Target, a DUF3891 family protein from Paenibacillaceae (possibly one domain of it): MVVRETEHEIIMVRQHDHAQLSGEIAKHFKSFFTDDPYFEDTLLAIYQHDLGWVRLDEVPMWNDRTSLPFSFMDFPLLPKLTHYTYGLDQIERMNKYAGLLCSLHYASFGVFRNSTVPECIDFSRHECLRQHHRRIKLD

Starting binder, a nanobody: DVQLQESGGGLVQAGGSLRLSCAASGSTFPPISSGWWRQAPGKEREFVARILRGYGPTLADSVKGRFTISIDSAENTLALQMNRLKPEDTAVYYCFAVTNRLYWGQGTQVTVSS

A model of the two together, with the target as the first chain:
Amino acid sequence: MVVRETEHEIIMVRQHDHAQLSGEIAKHFKSFFTDDPYFEDTLLAIYQHDLGWVRLDEVPMWNDRTSLPFSFMDFPLLPKLTHYTYGLDQIERMNKYAGLLCSLHYASFGVFRNSTVPECIDFSRHECLRQHHRRIKLD
Amino acid sequence: DVQLQESGGGLVQAGGSLRLSCAASGSTFPPISSGWWRQAPGKEREFVARILRGYGPTLADSVKGRFTISIDSAENTLALQMNRLKPEDTAVYYCFAVTNRLYWGQGTQVTVSS
């Protein structure tokens, strides 16, 4: 959930809806990529990269520490990692190239850089294996 | 919050070479997928090259064998090495990057004189 507080209200945007907007913006550049055989797969990756958030964002959850709904930034780590893996599995089933792009995107998050958290290490290893298997298939 | 900045453009004679660079402010670079497109005067923008991190590059047919796209890991920059330049390569060159969305720069002018 993208969460923004104003003076009068809390604005909440589902991650997947934000991803659709990013996809619509990128789609306007289609003609600039005519000779790029992977543009449509890239576009699908942009549209679908937050599939793992669909279920998490269905019912907003309250963060008692901040007195705001949980955002994508402060959502509990372990549930996030489980849903990231689920979303990446779904994207991979839709399109192998898009699955690779999204895997690389998620694996690049700062929380995984030099992490000592076992679950983060396991996620990074799992995604490294996914990326390796897809490189073999795409070649 | 991410700004892409191109550099290395200029004037060169036909048959010459130029090296373009693209850097990002405020984010980890290189991004997952990044590349170049160009716009010649009076023409539509066109794809030049893309590199996917960990995969080989894709180049437009018009530049294959003359251009090389690479990631400079020491400077965290995207590079486009342009060799055997032709007057037809005259354009504004824009870098782009894909993470969870598409980013693009302001462009750098490349002019190839005959």

The site is a mostly helical, hydrophobic surface that includes target Phe29, Phe32, Ile46, Leu101 and Leu104, bordered by a loop carrying Phe33 and the acidic Asp35 and Asp36. Residues are numbered sequentially along each chain, not by an antibody scheme. All structures and binding outcomes here come from computation, not measurement. Each variant mutates the binder and is compared with the template, the best design so far.

## Variant 1

Q: What does Ser33Arg do in CDR1?

A: The modelled interface deteriorates sharply. Ser33 only grazes target Leu101, and with arginine the binder has no reliable placement, leaving no new contacts to explain the loss. The template stays.

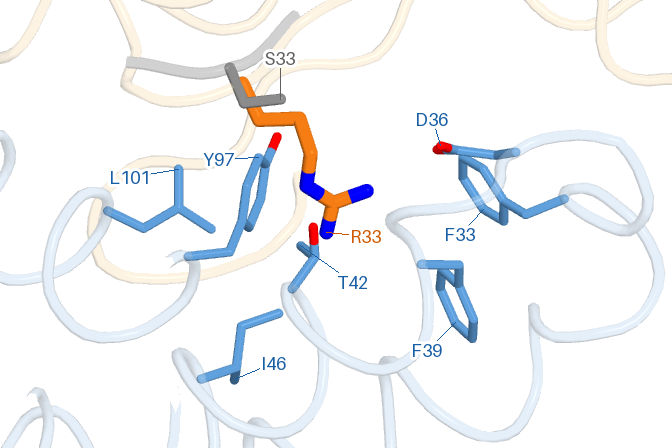
Ser33Arg overlaid on the template's pose near target Asp36, Thr42 and Leu101, with the old side chain gray, the new one orange and target residues blue. Here and below, any dashes link polar atoms that lie close in one sampled model; the text follows the consensus of the predictions, so the two can differ.

## Variant 2

Q: How does Phe96Tyr, which adds a hydroxyl at the base of CDR3, fare?

A: It is predicted to be deleterious and is dropped. Either ring rests against target Phe33. Despite gains elsewhere, binder Phe47 loses its backbone hydrogen bond to target Phe32 and its packing on Phe33, and binder Thr58 leaves target Pro37. The hydroxyl may unsettle the fit along this loop.

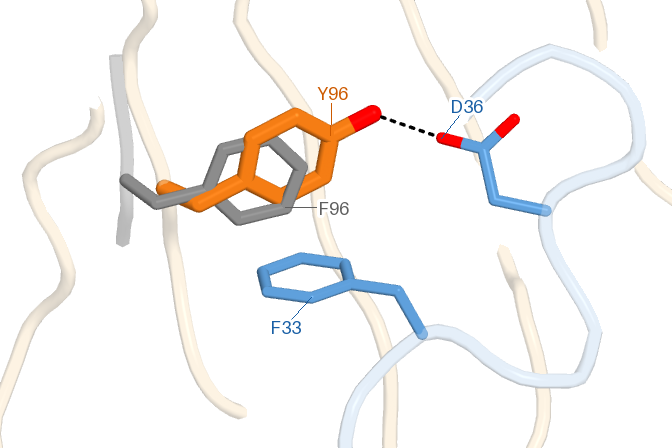
Phe96Tyr beside target Phe33 and Asp36.

## Variant 3

Q: What follows from Arg101Gly in CDR3?

A: The modelled interface improves, and Gly101 enters the template. Both residues merely brush target Ser22 and Ile46, so contacts do not explain the gain. Glycine may let the loop bend more comfortably.

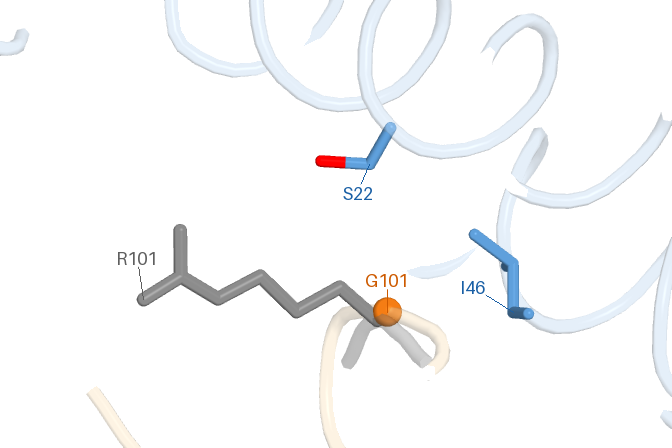
Arg101Gly near target Ser22 and Ile46.

## Variant 4

Q: What happens when CDR2 takes both Arg50Tyr and Tyr55Val?

A: The pair is predicted to be strongly deleterious and is discarded. In the template, Arg50 forms a salt bridge with target Asp36, lies against Tyr38 and hydrogen-bonds to Tyr97. Binder Tyr55 covers target Leu100, Arg135 and Leu138 and hydrogen-bonds to the Gln131 backbone. The variant finds no dependable pose, and either mutation could be responsible.

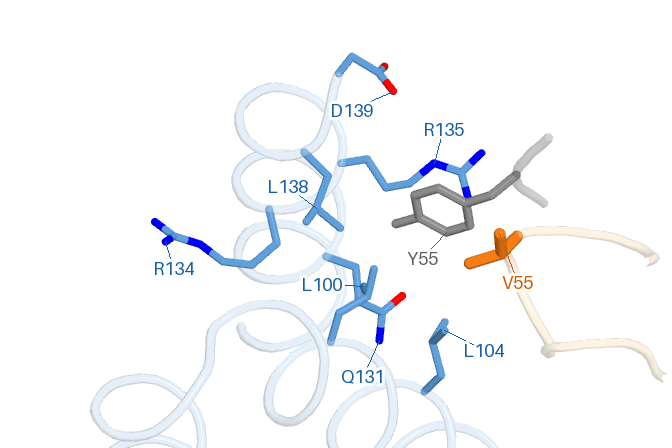
Tyr55Val among target Leu100, Gln131, Arg135 and Leu138.

## Variant 5

Q: And Arg50Tyr by itself?

A: The modelled interface again deteriorates severely, with no trustworthy pose, so this mutation suffices for the loss. Tyrosine can donate a hydrogen bond but has no positive charge to pair with target Asp36, a likely cause. Arg50 stays.

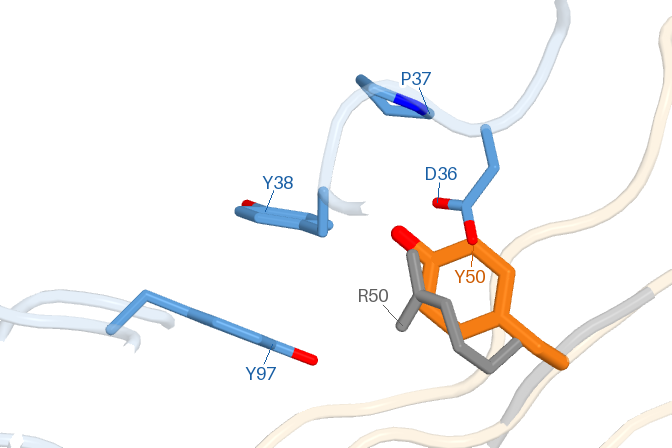
Arg50Tyr overlaid on the template's pose near target Asp36, Tyr38 and Tyr97.

## Variant 6

Q: How does the larger ring of Arg50Trp compare?

A: It too is predicted to be highly deleterious, and the template is unchanged. The binder cannot be placed with confidence. Although target Tyr38 and Tyr97 are close by, aromatic surface apparently cannot replace the salt bridge to Asp36.

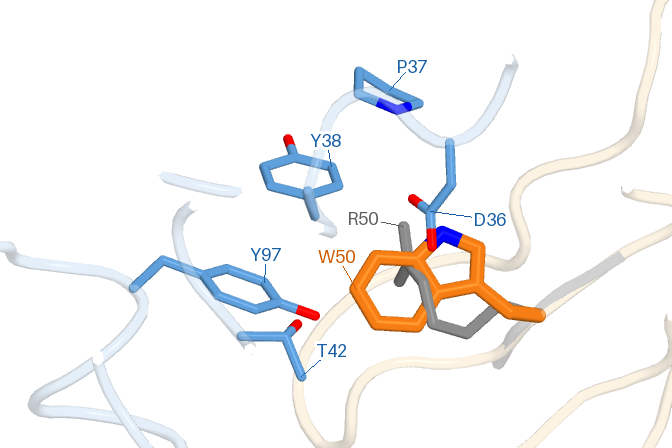
Arg50Trp overlaid on the template's pose near target Asp36, Tyr38 and Tyr97.

## Variant 7

Q: What does Ser33Arg do when joined by Thr99Val in CDR3?

A: The combination is predicted to be neutral and is not kept. Arg33 now forms a salt bridge with target Asp36, hydrogen-bonds to Thr42 and packs against Leu101, while Val99, like threonine, skims target His105. Possibly offsetting the gains, binder Phe47 loses its hold on target Phe32 and Phe33. Arginine can therefore fit at position 33, though either Val99 or the template's Gly101 could account for the difference from variant 1.

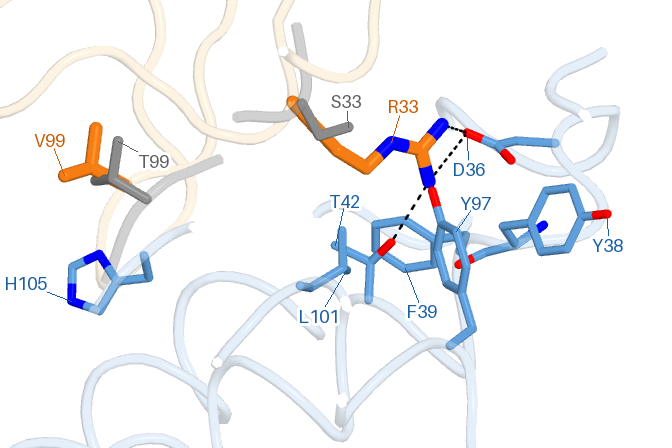
Ser33Arg and Thr99Val with target Asp36, Thr42, Leu101 and His105.

## Variant 8

Q: What comes of pairing Thr99Val with its neighbour Asn100Glu?

A: The modelled interface is essentially unchanged, so the template stands. Glu100 lies against target His49 as asparagine does. The Val99 backbone gains a hydrogen bond to target His105, and binder Arg53 reaches target Leu104. Extra contacts evidently need not bring a predicted advantage.

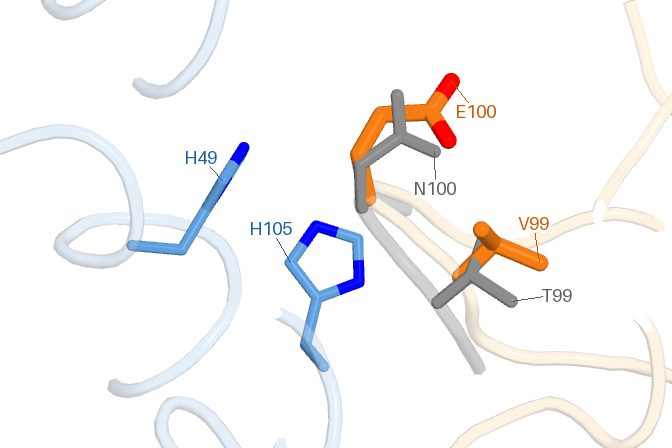
Thr99Val and Asn100Glu beside target His49 and His105.

## Variant 9

Q: What is the effect of Thr58Arg in CDR2?

A: The modelled interface deteriorates, and Thr58 is retained. Both side chains meet target Pro37, but arginine finds no salt bridge on this acidic loop, and binder Ile32 loses contact with target His105. The longer side chain may nudge the binder out of position.

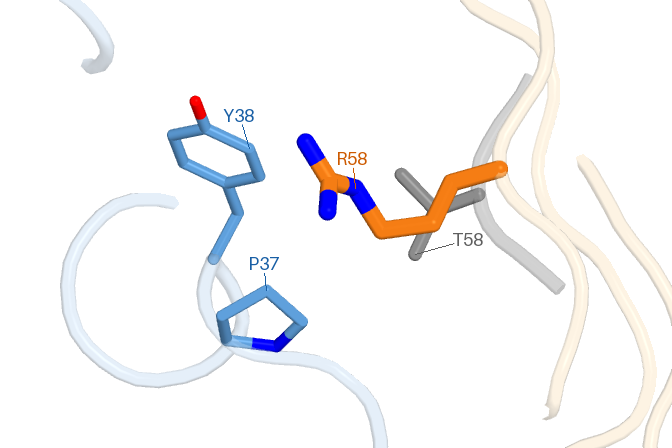
Thr58Arg beside target Pro37 and Tyr38.

## Variant 10

Q: How do Gly54Trp in CDR2 and Val98Trp in CDR3 fare together?

A: They are predicted to be very deleterious and are set aside. Gly54 lightly touches target Arg135, while Val98 nestles against target Thr42 and Ile46. No convincing pose emerges with the tryptophans. Crowding is plausible at either position, but their effects cannot be separated.

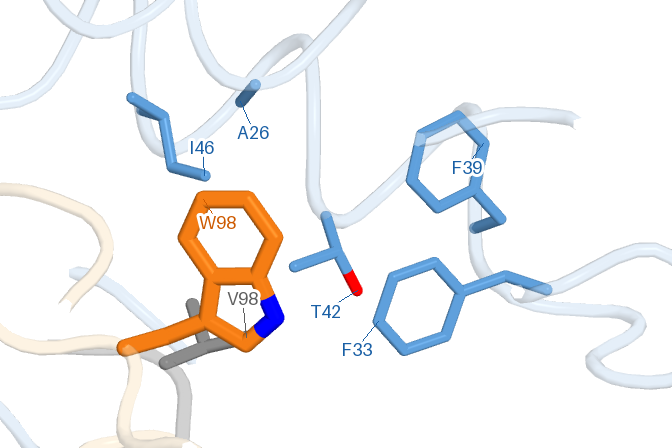
Val98Trp among target Phe33, Phe39, Thr42 and Ile46.

## Variant 11

Q: What about a small polar residue, with Arg50Thr?

A: The modelled interface deteriorates greatly, without a reliable pose, and arginine remains. Because a small replacement fares like the large ones, bulk alone is an unlikely explanation. All of them lack arginine's flexible reach and its charge for target Asp36.

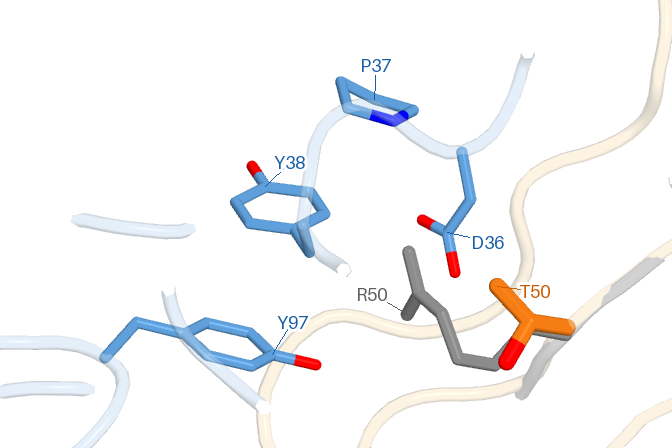
Arg50Thr overlaid on the template's pose near target Asp36, Tyr38 and Tyr97.

## Variant 12

Q: What do Thr99Ser and Leu102Phe do in CDR3?

A: Together they are predicted to be beneficial, and both join the template. Ser99 still only grazes target His105, and Phe102 takes over leucine's contacts with target Ala26, Phe29 and Phe33. Binder Trp104 gains packing on target Ile25, while binder Arg50 packs less on target Asp36 but keeps the salt bridge. A ring may fill this aromatic patch better, although neither mutation is tested alone.

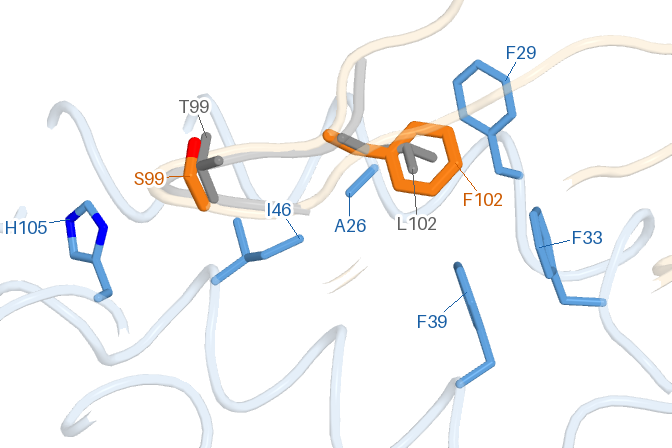
Thr99Ser and Leu102Phe with target Ala26, Phe29, Phe33 and His105.

## Variant 13

Q: How does Arg50Tyr behave on this updated template?

A: Once more it is predicted to be strongly deleterious and is dropped. The template's Arg50 still engages target Asp36, Tyr38 and Tyr97, and tyrosine yields no dependable pose. The altered CDR3 does not appear to compensate.

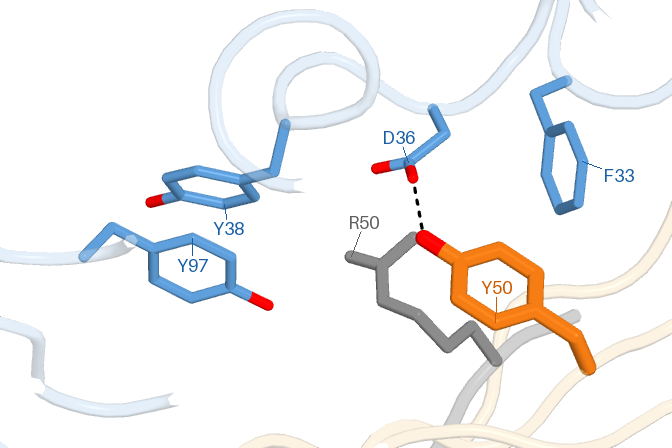
Arg50Tyr near target Asp36, Tyr38 and Tyr97.

## Variant 14

Q: What does Gly56Met do in CDR2?

A: The modelled interface deteriorates markedly, so the template is kept. Gly56 hardly touches target Asp139, and the variant cannot be reliably placed. Contacts offer little explanation, though methionine may disturb this turn in its present sequence context.

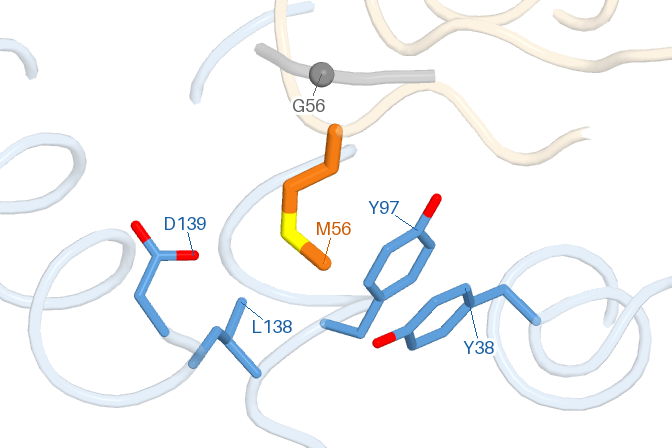
Gly56Met near target Tyr97, Leu138 and Asp139.

## Variant 15

Q: What results from Phe96Thr with Asn100Thr in CDR3?

A: A large deterioration of the modelled interface, and neither is adopted. Thr96 touches target Phe32 as well as Phe33, and Thr100 stays on target His49. The framework rearranges: binder Arg45 gains a hydrogen bond to the target Phe32 backbone, binder Phe47 loses its own, and binder Trp37 leaves target Phe29 and meets Asp36. As in variant 2, replacing Phe96 may disturb the aromatic cluster, but Thr100 could also contribute.

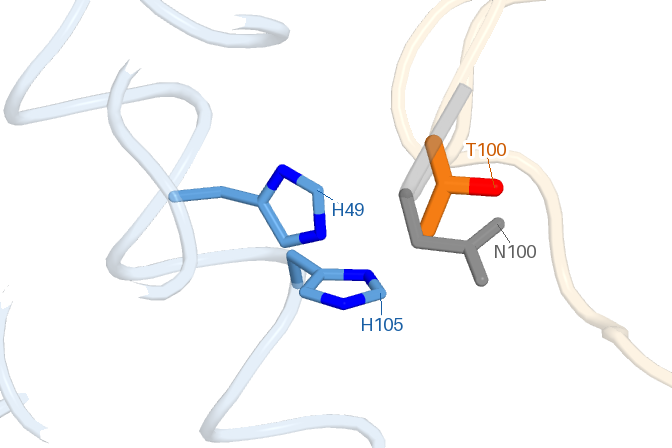
Asn100Thr beside target His49 and His105.

## Variant 16

Q: How do Gly56Val and Thr58Leu play out in CDR2?

A: This pair is predicted to be highly deleterious and is not carried forward. Val56 makes no lasting target contact, and Leu58 lies against target Asp36 instead of Pro37. Binder Glu46 no longer sits near the like-charged target Asp35, yet that is no rescue. A greasy side chain against a carboxylate, or a branched residue in the turn, could be the cost.

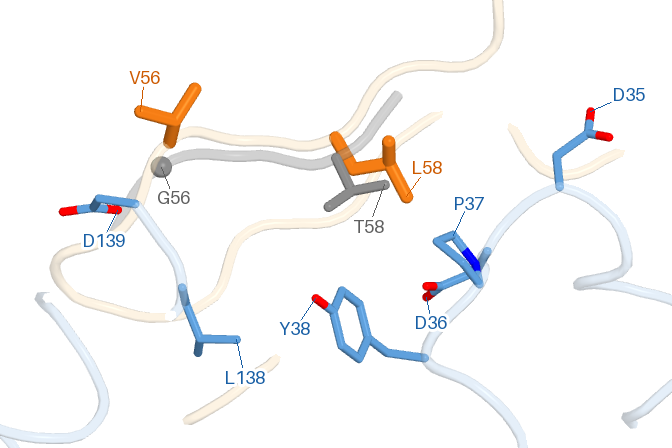
Gly56Val and Thr58Leu with target Asp36, Pro37, Leu138 and Asp139.

## Variant 17

Q: What happens with Tyr55Ser and Gly56Glu in CDR2?

A: The modelled interface improves, and both mutations are kept. Tyr55 packs on target Leu100 and Leu138 and hydrogen-bonds to the Gln131 backbone, whereas Ser55 just brushes Leu100 and Arg135. Glu56 has no stable partner, but the backbone of binder Arg53 gains a hydrogen bond to target Arg135. The pair may let the turn settle differently, with neither mutation separately credited. Position 56 can thus accept a side chain, at least a polar one beside Ser55.

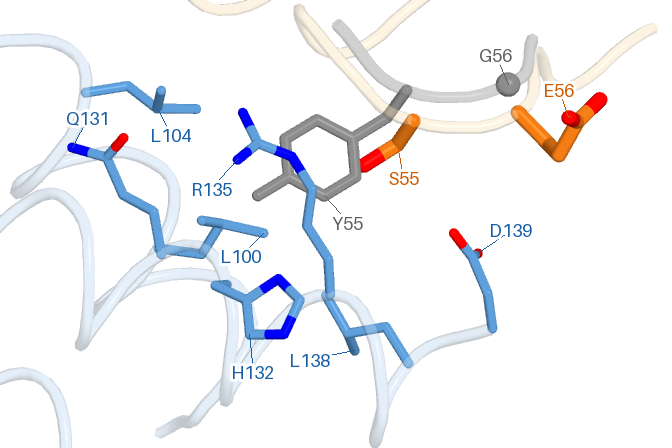
Tyr55Ser and Gly56Glu near target Leu100, Gln131, Arg135 and Leu138.

## What the predictions favor

The best design carries Tyr55Ser, Gly56Glu, Thr99Ser, Arg101Gly and Leu102Phe. Its modelled interface is confidently placed and far better than the starting one.

Final sequence: DVQLQESGGGLVQAGGSLRLSCAASGSTFPPISSGWWRQAPGKEREFVARILRGSEPTLADSVKGRFTISIDSAENTLALQMNRLKPEDTAVYYCFAVSNGFYWGQGTQVTVSS

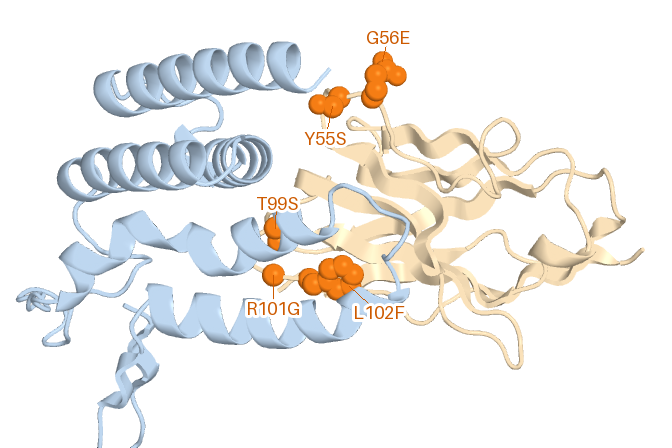
The whole final complex, with the target pale blue, the binder pale orange and side chains that differ from the start as orange spheres.

The predictions favor a long, positive side chain at binder position 50 to pair with target Asp36. They also favor aromatic cover for target Phe29, Phe32 and Phe33, supplied by binder Trp37, Phe47, Phe96, Phe102 and Trp104. Compact side chains complete the fit: binder Val98 on target Thr42 and Ile46, and binder Thr58 on target Pro37. Binder Ile32 and Leu52, never varied, cover the hydrophobic surface around target Leu104.

At the edges, the predictions prefer glycine at binder position 101, and the polar Ser55 and Glu56 pair in a turn whose backbone hydrogen-bonds to target Arg135. They argue against replacing Arg50 with an uncharged residue, adding a hydroxyl to Phe96, or placing arginine at 58 or methionine at 56. Tryptophans at 54 and 98, threonines at 96 and 100, and Val56 with Leu58 are disfavored as pairs.